The target is elongation factor P hydroxylase from Gammaproteobacteria.

Target sequence: MHAIVPPASSPCSQSSAASASSVCASMALPIELEQLISVFHAVFFEPFNTQLIAHGQEPLYSPATPSQPAKIIFSHDYFASALHEVAHWCVAGAERRKLEDYGYWYAPDGRSEDQQKEFERVEVRPQALEWIFSVAAGQPFRVSADNLAQGLGPSGAFKQAICDQAQVFCREGLPSRPAMFVEALEQAFGQSHTLNPAHYVIDAL

Starting nanobody, numbered sequentially along the chain: QVQLQESGGGLVQPGGSLRLSCAASGSVFSIIFMGWYRQPPGKQREWVATIISDSLKIYADSVKGRFAISRDNAKNTVYLQMNDLKPEDTAVYYCNAFRRSGSSWGQGTQVTVSS

Computed backbone of the complex, before any changes:
């Protein structure tokens, strides 16, 4: 049995008074993002022994140890970045969640055309979930597939595949963890009817 | 400001049942989720159950199949139906209201399961 009270999401641990300090300002989170993190912990901390952690230098998943919960670490402190990492966590099966993961599909020098196709293929399901989570939280969604080597945004085929996958989720239902999270997001952010397929149309992308 | 008042604790024999209630008052509109925690003698407080919606209820493994959480939104009240009670269920049971700015806690109600 671990701690009873869910951890309070409090990334700024320093007590020093720093007027306009960039350290405290960069550690302060928008209220909506603090709420998202707290909602994640209320749902998943106890059943899955997993935390959602802001202020990462890069995305990282750390599996649980006997002394620490599993950690989903997101970077840039954006609402969308947090949802993106949660979506990937929701796709990862139980065996995959026993492994450390330093972010998905990282290619610092840009991706080749073949690497971009493979990136797009594996990202369809997580980004469809991210879109659904965004709707449940009343937040905008943008497809993440910038091809820096070509200077282009996500392909039309990729956008269509994400849209099609979101429609499949609406017809067939969500897996367990995404379903739990959608209901929690709806309660916390005052949304409803997230699995209405009308939300998930190509023109919204 | 949310105030929580638990009731329904008591002494019960192993295999017995109790129903706990937690009535919320004050700024109840600020409550996102409600749940139950317990603190066994000499141990840290541990999570028991959370109700997110009428269709989404989450339980600690140690109580699954024996405990049921429910709510009456008209009364701003959550319940914990505890069946097939065991001596290890002996604890102070705390109601928790999860709010955007942190949790509100009740004063606790004692449940004692003794042979």
């Amino acid at each position: 049995m671990h701690a009873i009270v869910p951890p309070a999401s409090s990334p700024c641990s320093q007590s020093s008074a720093a007027s306009a300090s960039s350290v405290c300002a960069s550690m302060a989170l928008p209220i909506e993002l603090e709420q998202l993190i707290s909602v994640f912990h209320a749902v998943f901390f106890e059943p899955f022994n997993t935390q959602l952690i802001a202020h990462g230098q890069e995305p990282l998943y750390s599996p649980a140890t006997p002394s620490q919960p599993a950690k989903i670490i997101f970077s840039h402190d954006y609402f969308a970045s947090a949802l993106h990492e949660v979506a990937h966590w929701c796709v990862a099966g139980a065996e995959r969640r026993k492994l450390e993961d330093y972010g998905y599909w990282y290619a610092p020098d840009g991706r080749s055309e073949d690497q971009q196709k493979e990136f797009e293929r594996v990202e369809v399901r997580p980004q469809a979930l991210e879109w659904i989570f965004s709707v449940a939280a009343g937040q905008p969604f943008r497809v993440s597939a910038d091809n820096l080597a070509q200077g282009l945004g996500p392909s039309g085929a990729f956008k269509q595949a994400i849209c099609d996958q979101a429609q499949v989720f609406c017809r067939e239902g969500l897996p367990s963890r995404p379903a739990m999270f959608v209901e929690a997001l709806e309660q916390a952010f005052g949304q409803s009817h997230t699995l209405n397929p009308a939300h998930y149309v190509i023109d919204a992308l | 400001q949310v105030q929580l008042q638990e009731s329904g604790g008591g002494l019960v024999q192993p295999g017995g049942s109790l129903r706990l209630s937690c009535a919320a008052s004050g700024s109840v509109f600020s409550i996102i989720f409600m749940g139950w925690y317990r603190q066994p003698p000499g141990k840290q407080r541990e999570w028991v159950a959370t109700i997110i919606s009428d269709s989404l209820k989450i339980y600690a493994d140690s109580v699954k199949g024996r405990f049921a959480i429910s709510r009456d939104n008209a009364k701003n009240t959550v319940y914990l139906q505890m069946n097939d009670l065991k001596p290890e269920d002996t604890a102070v049971y705390y109601c928790n209201a999860f709010r955007r700015s942190g949790s509100s806690w009740g004063q606790g109600t004692q449940v004692t399961v003794s042979s």

Every structure and outcome here is a computed prediction, with no measurement of affinity behind it.

What happens when the nanobody's Ser53 in CDR2 is changed to Thr and its Phe98 in CDR3 to Ile? The pair is predicted to stabilize the complex greatly, and this design becomes the current lead. Thr53 keeps the hydrogen bond that serine made to the target's Glu183 and also packs against that residue. Phe98 lay against the target's Ser38 and Ala42, whereas the smaller Ile98 rests on Ala42 alone.

The nanobody shifts, bringing its Ile52 onto Ala42 and letting its Arg100 form a backbone-to-backbone hydrogen bond with the target's Gln35. A compact side chain at 98 may allow a closer fit against this helix, but this round alone cannot divide the credit between the mutations.

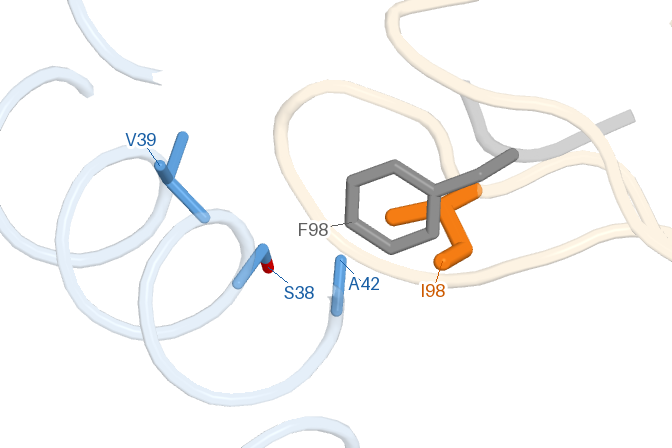
Phe98 to Ile beside the target's Ser38, Val39 and Ala42, with the old side chain in gray, the new one in orange and target residues in blue. Here and below, any dashes link polar atoms that lie close in one sampled model; the discussion ignores those that don't recur across predictions.

How does the current lead fare if Ile98 goes back to Phe while Thr53 stays? A large destabilization of the complex is predicted, so Ile98 is kept. The restored ring finds no lasting contact with the target. The nanobody's Ile52 also leaves the target's Ala42, and Arg100 loses its backbone bond to the target's Gln35. These are the contacts gained in the first round, which suggests that they depend on isoleucine at 98.

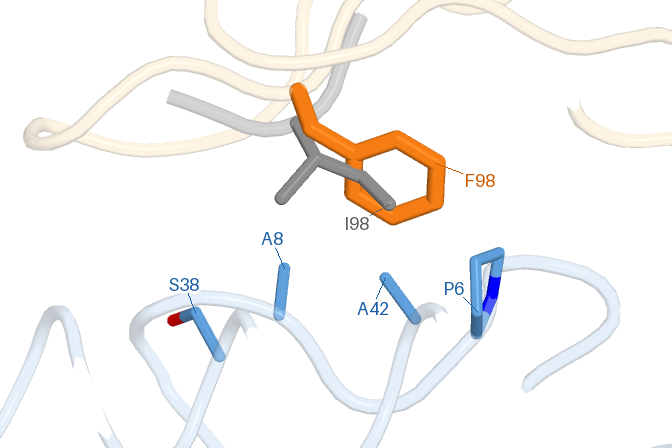
Ile98 to Phe, with the target's Pro6, Ala8, Ser38 and Ala42.

What follows from changing Phe33 to Leu in CDR1? This mutation is predicted to destabilize the complex severely and is dropped. In the current lead, the ring of Phe33 spans two helical stretches of the target, touching Val39 and Ala42 on one and Ala184 and Gln187 on the other. With leucine, the nanobody cannot be placed reliably on the target. Leucine is also hydrophobic, so the likely shortfall is in size and shape: alanines leave room that a broad ring can cover.

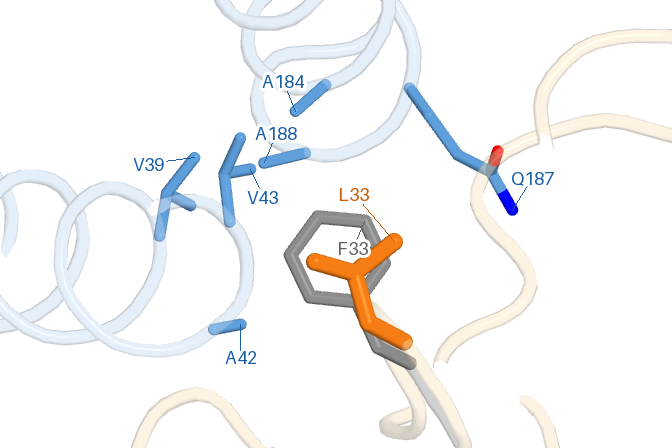
Phe33 to Leu, with the target's Val39, Ala42, Val43, Ala184, Gln187 and Ala188.

What is the effect of Leu56 to Asn in CDR2? The complex is predicted to be strongly destabilized, and the current lead stands. Leu56 lies against the target's Met180 and Glu183, while the asparagine variant has no dependable binding pose. The two side chains are similar in size, but asparagine ends in a polar amide. It is probably a poor partner for methionine and for the carbon stem of glutamate.

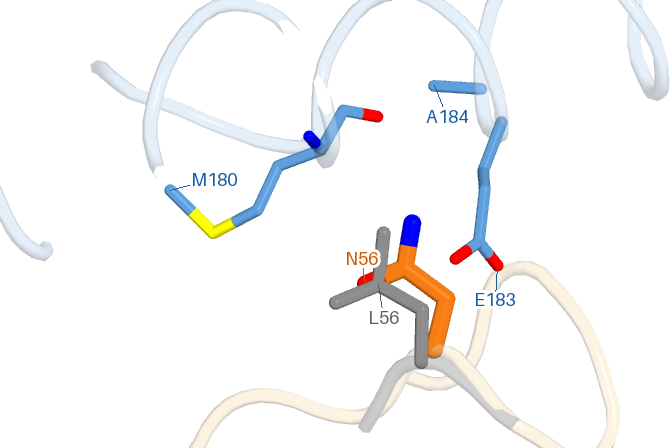
Leu56 to Asn, laid onto the earlier design's pose, with the target's Met180, Glu183 and Ala184.

How does the complex respond to Ile52 to Trp, also in CDR2? The prediction is a large loss of stability, so isoleucine stays. Ile52 sits on a small hydrophobic patch formed by the target's Ala42, Val43 and Ala184. No trustworthy pose emerges with tryptophan. Its double ring is plausibly too bulky for a spot that it must share with the nanobody's Phe33, which reaches the same alanines.

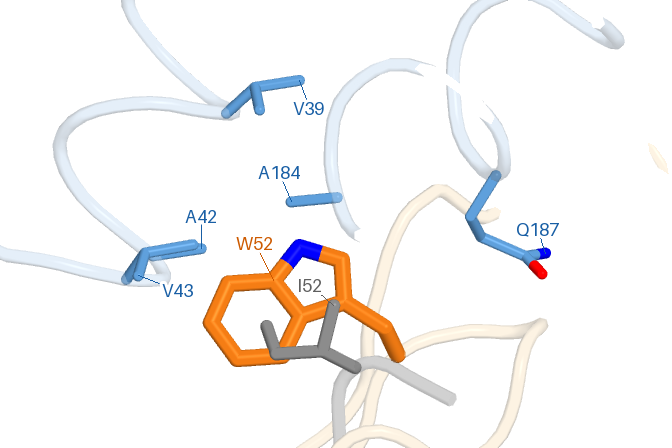
Ile52 to Trp, laid onto the earlier design's pose, with the target's Val39, Ala42, Val43, Ala184 and Gln187.

What if Leu56 to Asn and Ile98 to Phe are made together? The combination is predicted to destabilize the complex greatly, and neither mutation is kept. The current lead sets Leu56 on the target's Met180 and Glu183 and Ile98 on its Ala42, but the double mutant's position is too uncertain to assign contacts. Each mutation is unfavorable alone, and there is no sign that either compensates for the other.

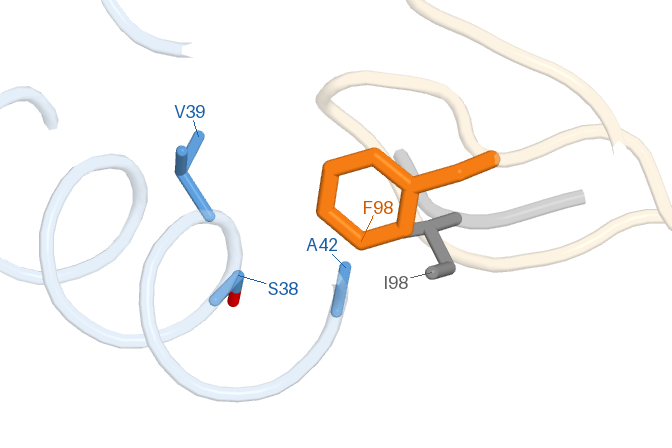
Ile98 to Phe in the double mutant, with the target's Ser38, Val39 and Ala42.

Where does Thr50 to Leu in CDR2 leave the design? It is predicted to destabilize the complex, though by less than the preceding mutations, and is set aside. Thr50 only grazes the target's Ala42. Leucine packs against it, and the nanobody's Ile58 gains contact with the target's Met180.

In exchange, Ile52 loses Ala42, Ser55 loses its hydrogen bond to the target's Glu183, and Arg100 loses its backbone bond to the target's Gln35. The larger side chain seems to win its own contact by unsettling those of other residues.

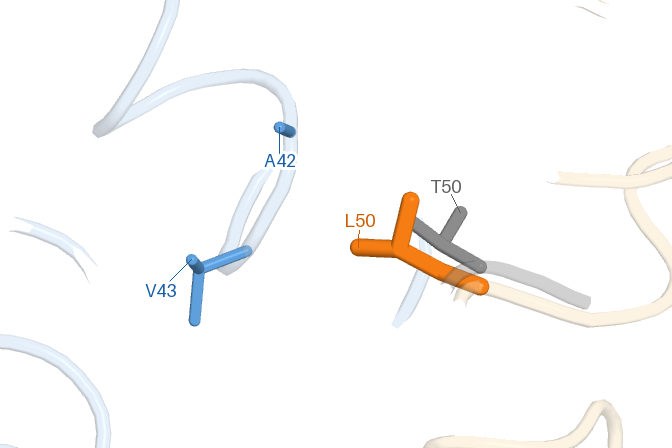
Thr50 to Leu, with the target's Ala42 and Val43.

What comes of changing Leu56 to Ile? A sharp drop in the stability of the complex is predicted, and leucine remains. Isoleucine still touches the target's Met180 and Glu183, so the local contacts explain little. The visible loss is farther off, at the backbone bond between the nanobody's Arg100 and the target's Gln35. Isoleucine branches closer to the backbone than leucine, which may alter how the nanobody sits. Taken with the asparagine result, this suggests that position 56 needs leucine's shape as well as its hydrophobicity.

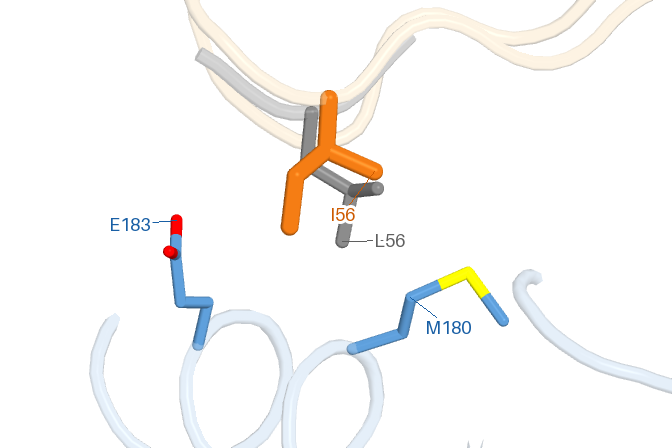
Leu56 to Ile, with the target's Met180 and Glu183.

What does Arg99 to Glu in CDR3 do? This mutation is predicted to stabilize the complex, and the variant takes over as the current lead, carrying Thr53, Ile98 and Glu99. Both arginine and glutamate merely brush the target's Ser38, so the contacts do not account for the gain. Reversing the charge could affect longer-range electrostatics or the conformation of the loop, but both ideas are conjecture.

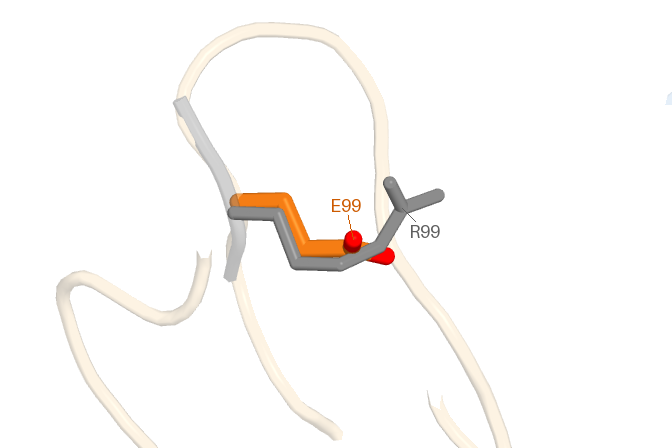
Arg99 to Glu, with no target residue close enough to be drawn.

How do Leu56 to Ile and Arg100 to Glu behave in combination? Together they are predicted to destabilize the complex severely, and both are discarded. In the current lead, Leu56 packs against the target's Met180 and Glu183. Arg100 lies along the target's Gln35 and hydrogen-bonds to it through both backbone and side chain. The double mutant yields no convincing pose.

Glutamate is shorter than arginine and lacks its hydrogen-bond donors, so it might serve Gln35 poorly. However, Leu56 to Ile is already very unfavorable alone, which leaves the effect of Glu100 unresolved.

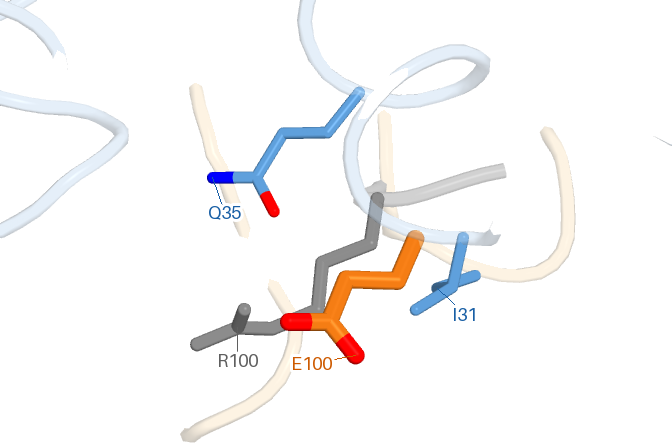
Arg100 to Glu, laid onto the earlier design's pose, with the target's Ile31 and Gln35.

What does Leu56 to Asn do now that Glu99 is present? Again the complex is predicted to be greatly destabilized, and the current lead is unchanged. Leucine's packing on the target's Met180 and Glu183 gives way to a model with no settled pose. Whatever Glu99 contributes, it apparently cannot make up for a polar residue at 56.

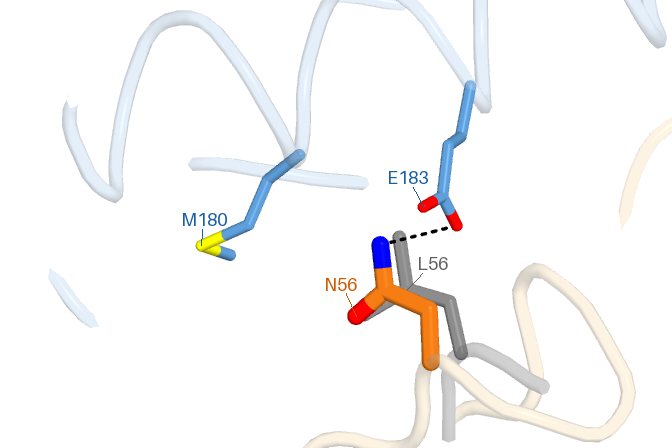
Leu56 to Asn in the Glu99 design, with the target's Met180 and Glu183.

What happens if Thr53 returns to Ser? The reversion is predicted to stabilize the complex, giving a new current lead with Ser53, Ile98 and Glu99. Both residues offer a hydroxyl to the target's Glu183. Serine also packs against Glu183 and Gln187, while the nanobody's Phe33 gives up its own contact with Gln187. Without threonine's methyl group, the residue may settle closer to the helix. This points further to Ile98 as the source of the first round's gain.

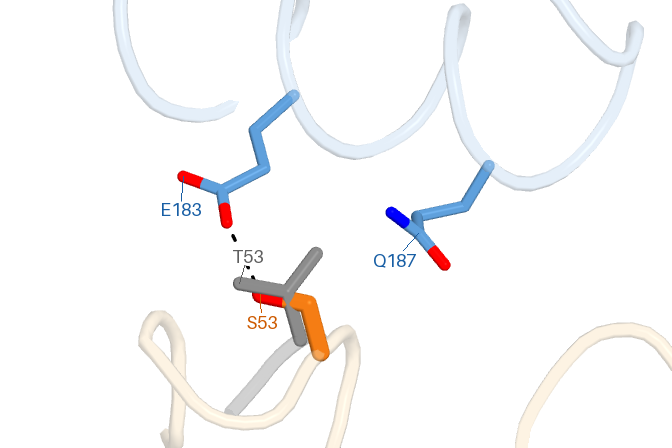
Thr53 to Ser, with the target's Glu183 and Gln187.

How does Ile98 to Phe play out alongside Ser53 and Glu99? The complex is predicted to lose a great deal of stability, so Ile98 is retained. Phenylalanine touches the target's Ser38 as well as Ala42, but the nanobody moves. Its Ile32 loses the target's Gln35, its Ser53 loses Gln187, and its Arg100 loses the backbone bond to Gln35. That bond disappears with Phe98 whether or not the ring finds a contact, which suggests that the bulkier residue prevents CDR3 from seating well.

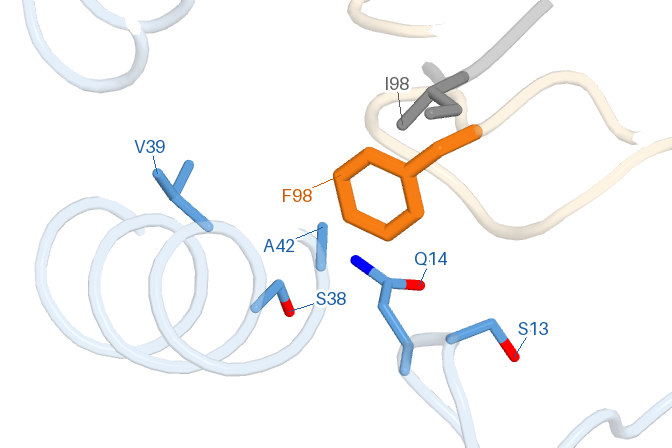
Ile98 to Phe, with the target's Ser13, Gln14, Ser38, Val39 and Ala42.

What is the result of Phe33 to Ile? It is predicted to destabilize the complex heavily and is not carried forward. Phe33 covers the target's Val39, Ala42 and Ala184, whereas isoleucine reaches only Ala42. The pose shifts, with the nanobody's Ser53 parting from the target's Gln187 and Arg100 losing its packing and backbone bond with Gln35. As with leucine, a smaller aliphatic side chain seems unable to bridge the two helical stretches.

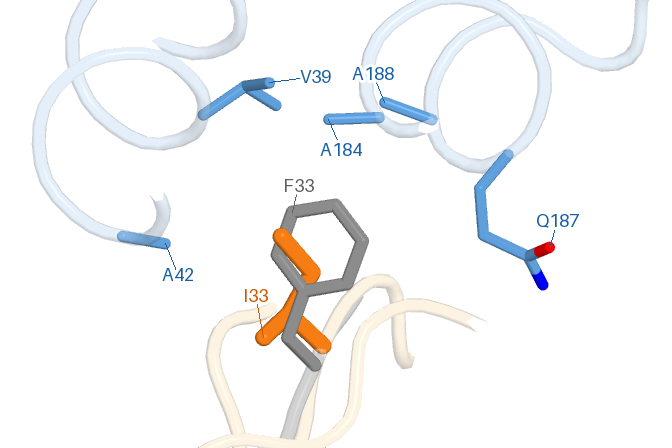
Phe33 to Ile, with the target's Val39, Ala42, Ala184, Gln187 and Ala188.

And how does Leu56 to Asn fare with Ser53 restored? Strong destabilization of the complex is predicted once more, and Leu56 stays. Leucine rests on the target's Met180 and Glu183, while asparagine leaves the nanobody without a credible placement. The same outcome in each background supports the inference that this site needs well-fitted nonpolar packing.

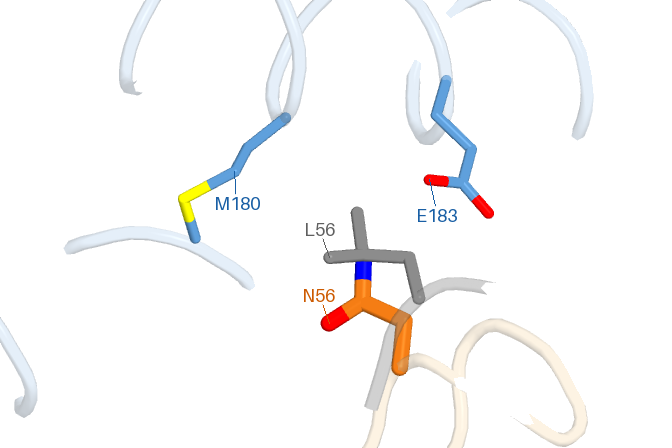
Leu56 to Asn in the Ser53 design, with the target's Met180 and Glu183.

The best design overall differs from the start by Phe98 to Ile and Arg99 to Glu. It is predicted to form a far more stable complex, and its interface is modelled with confidence.

Final sequence: QVQLQESGGGLVQPGGSLRLSCAASGSVFSIIFMGWYRQPPGKQREWVATIISDSLKIYADSVKGRFAISRDNAKNTVYLQMNDLKPEDTAVYYCNAIERSGSSWGQGTQVTVSS

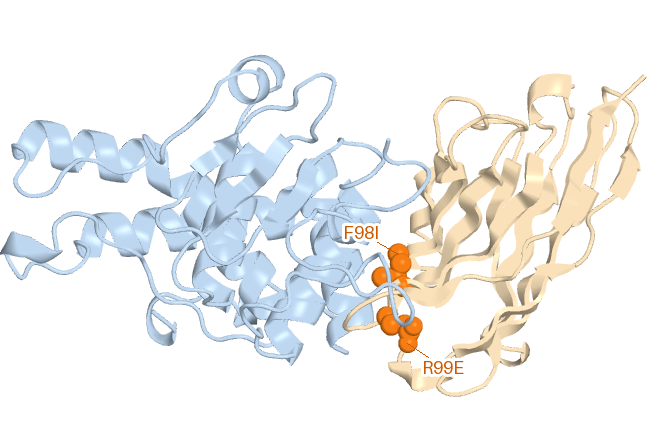
The whole final complex, with the target in pale blue, the nanobody in pale orange and the side chains that differ from the start as orange spheres.

The predictions favor a binder that fits closely over the target's hydrophobic patch of Val39, Ala42, Val43, Met180 and Ala184. That calls for an aromatic ring at nanobody position 33, compact isoleucines at 52 and 98, leucine at 56 and a small residue at 50. At the polar edge, Ser53 and Ser55 offer hydroxyls to the target's Glu183, while Arg100 engages its Gln35 and Ser101 its Glu34. The framework's Arg45 and Trp47 add packing on target loops, although these residues, like Ser55 and Ser101, are not tested by mutation. Glutamate is favored over arginine at 99 for reasons the contacts leave open.

The predictions argue against extra bulk at 50, 52 or 98, a smaller aliphatic residue at 33, and a polar or differently branched one at 56. A new local contact appears to be a poor trade when it costs the backbone hydrogen bond between the nanobody's Arg100 and the target's Gln35.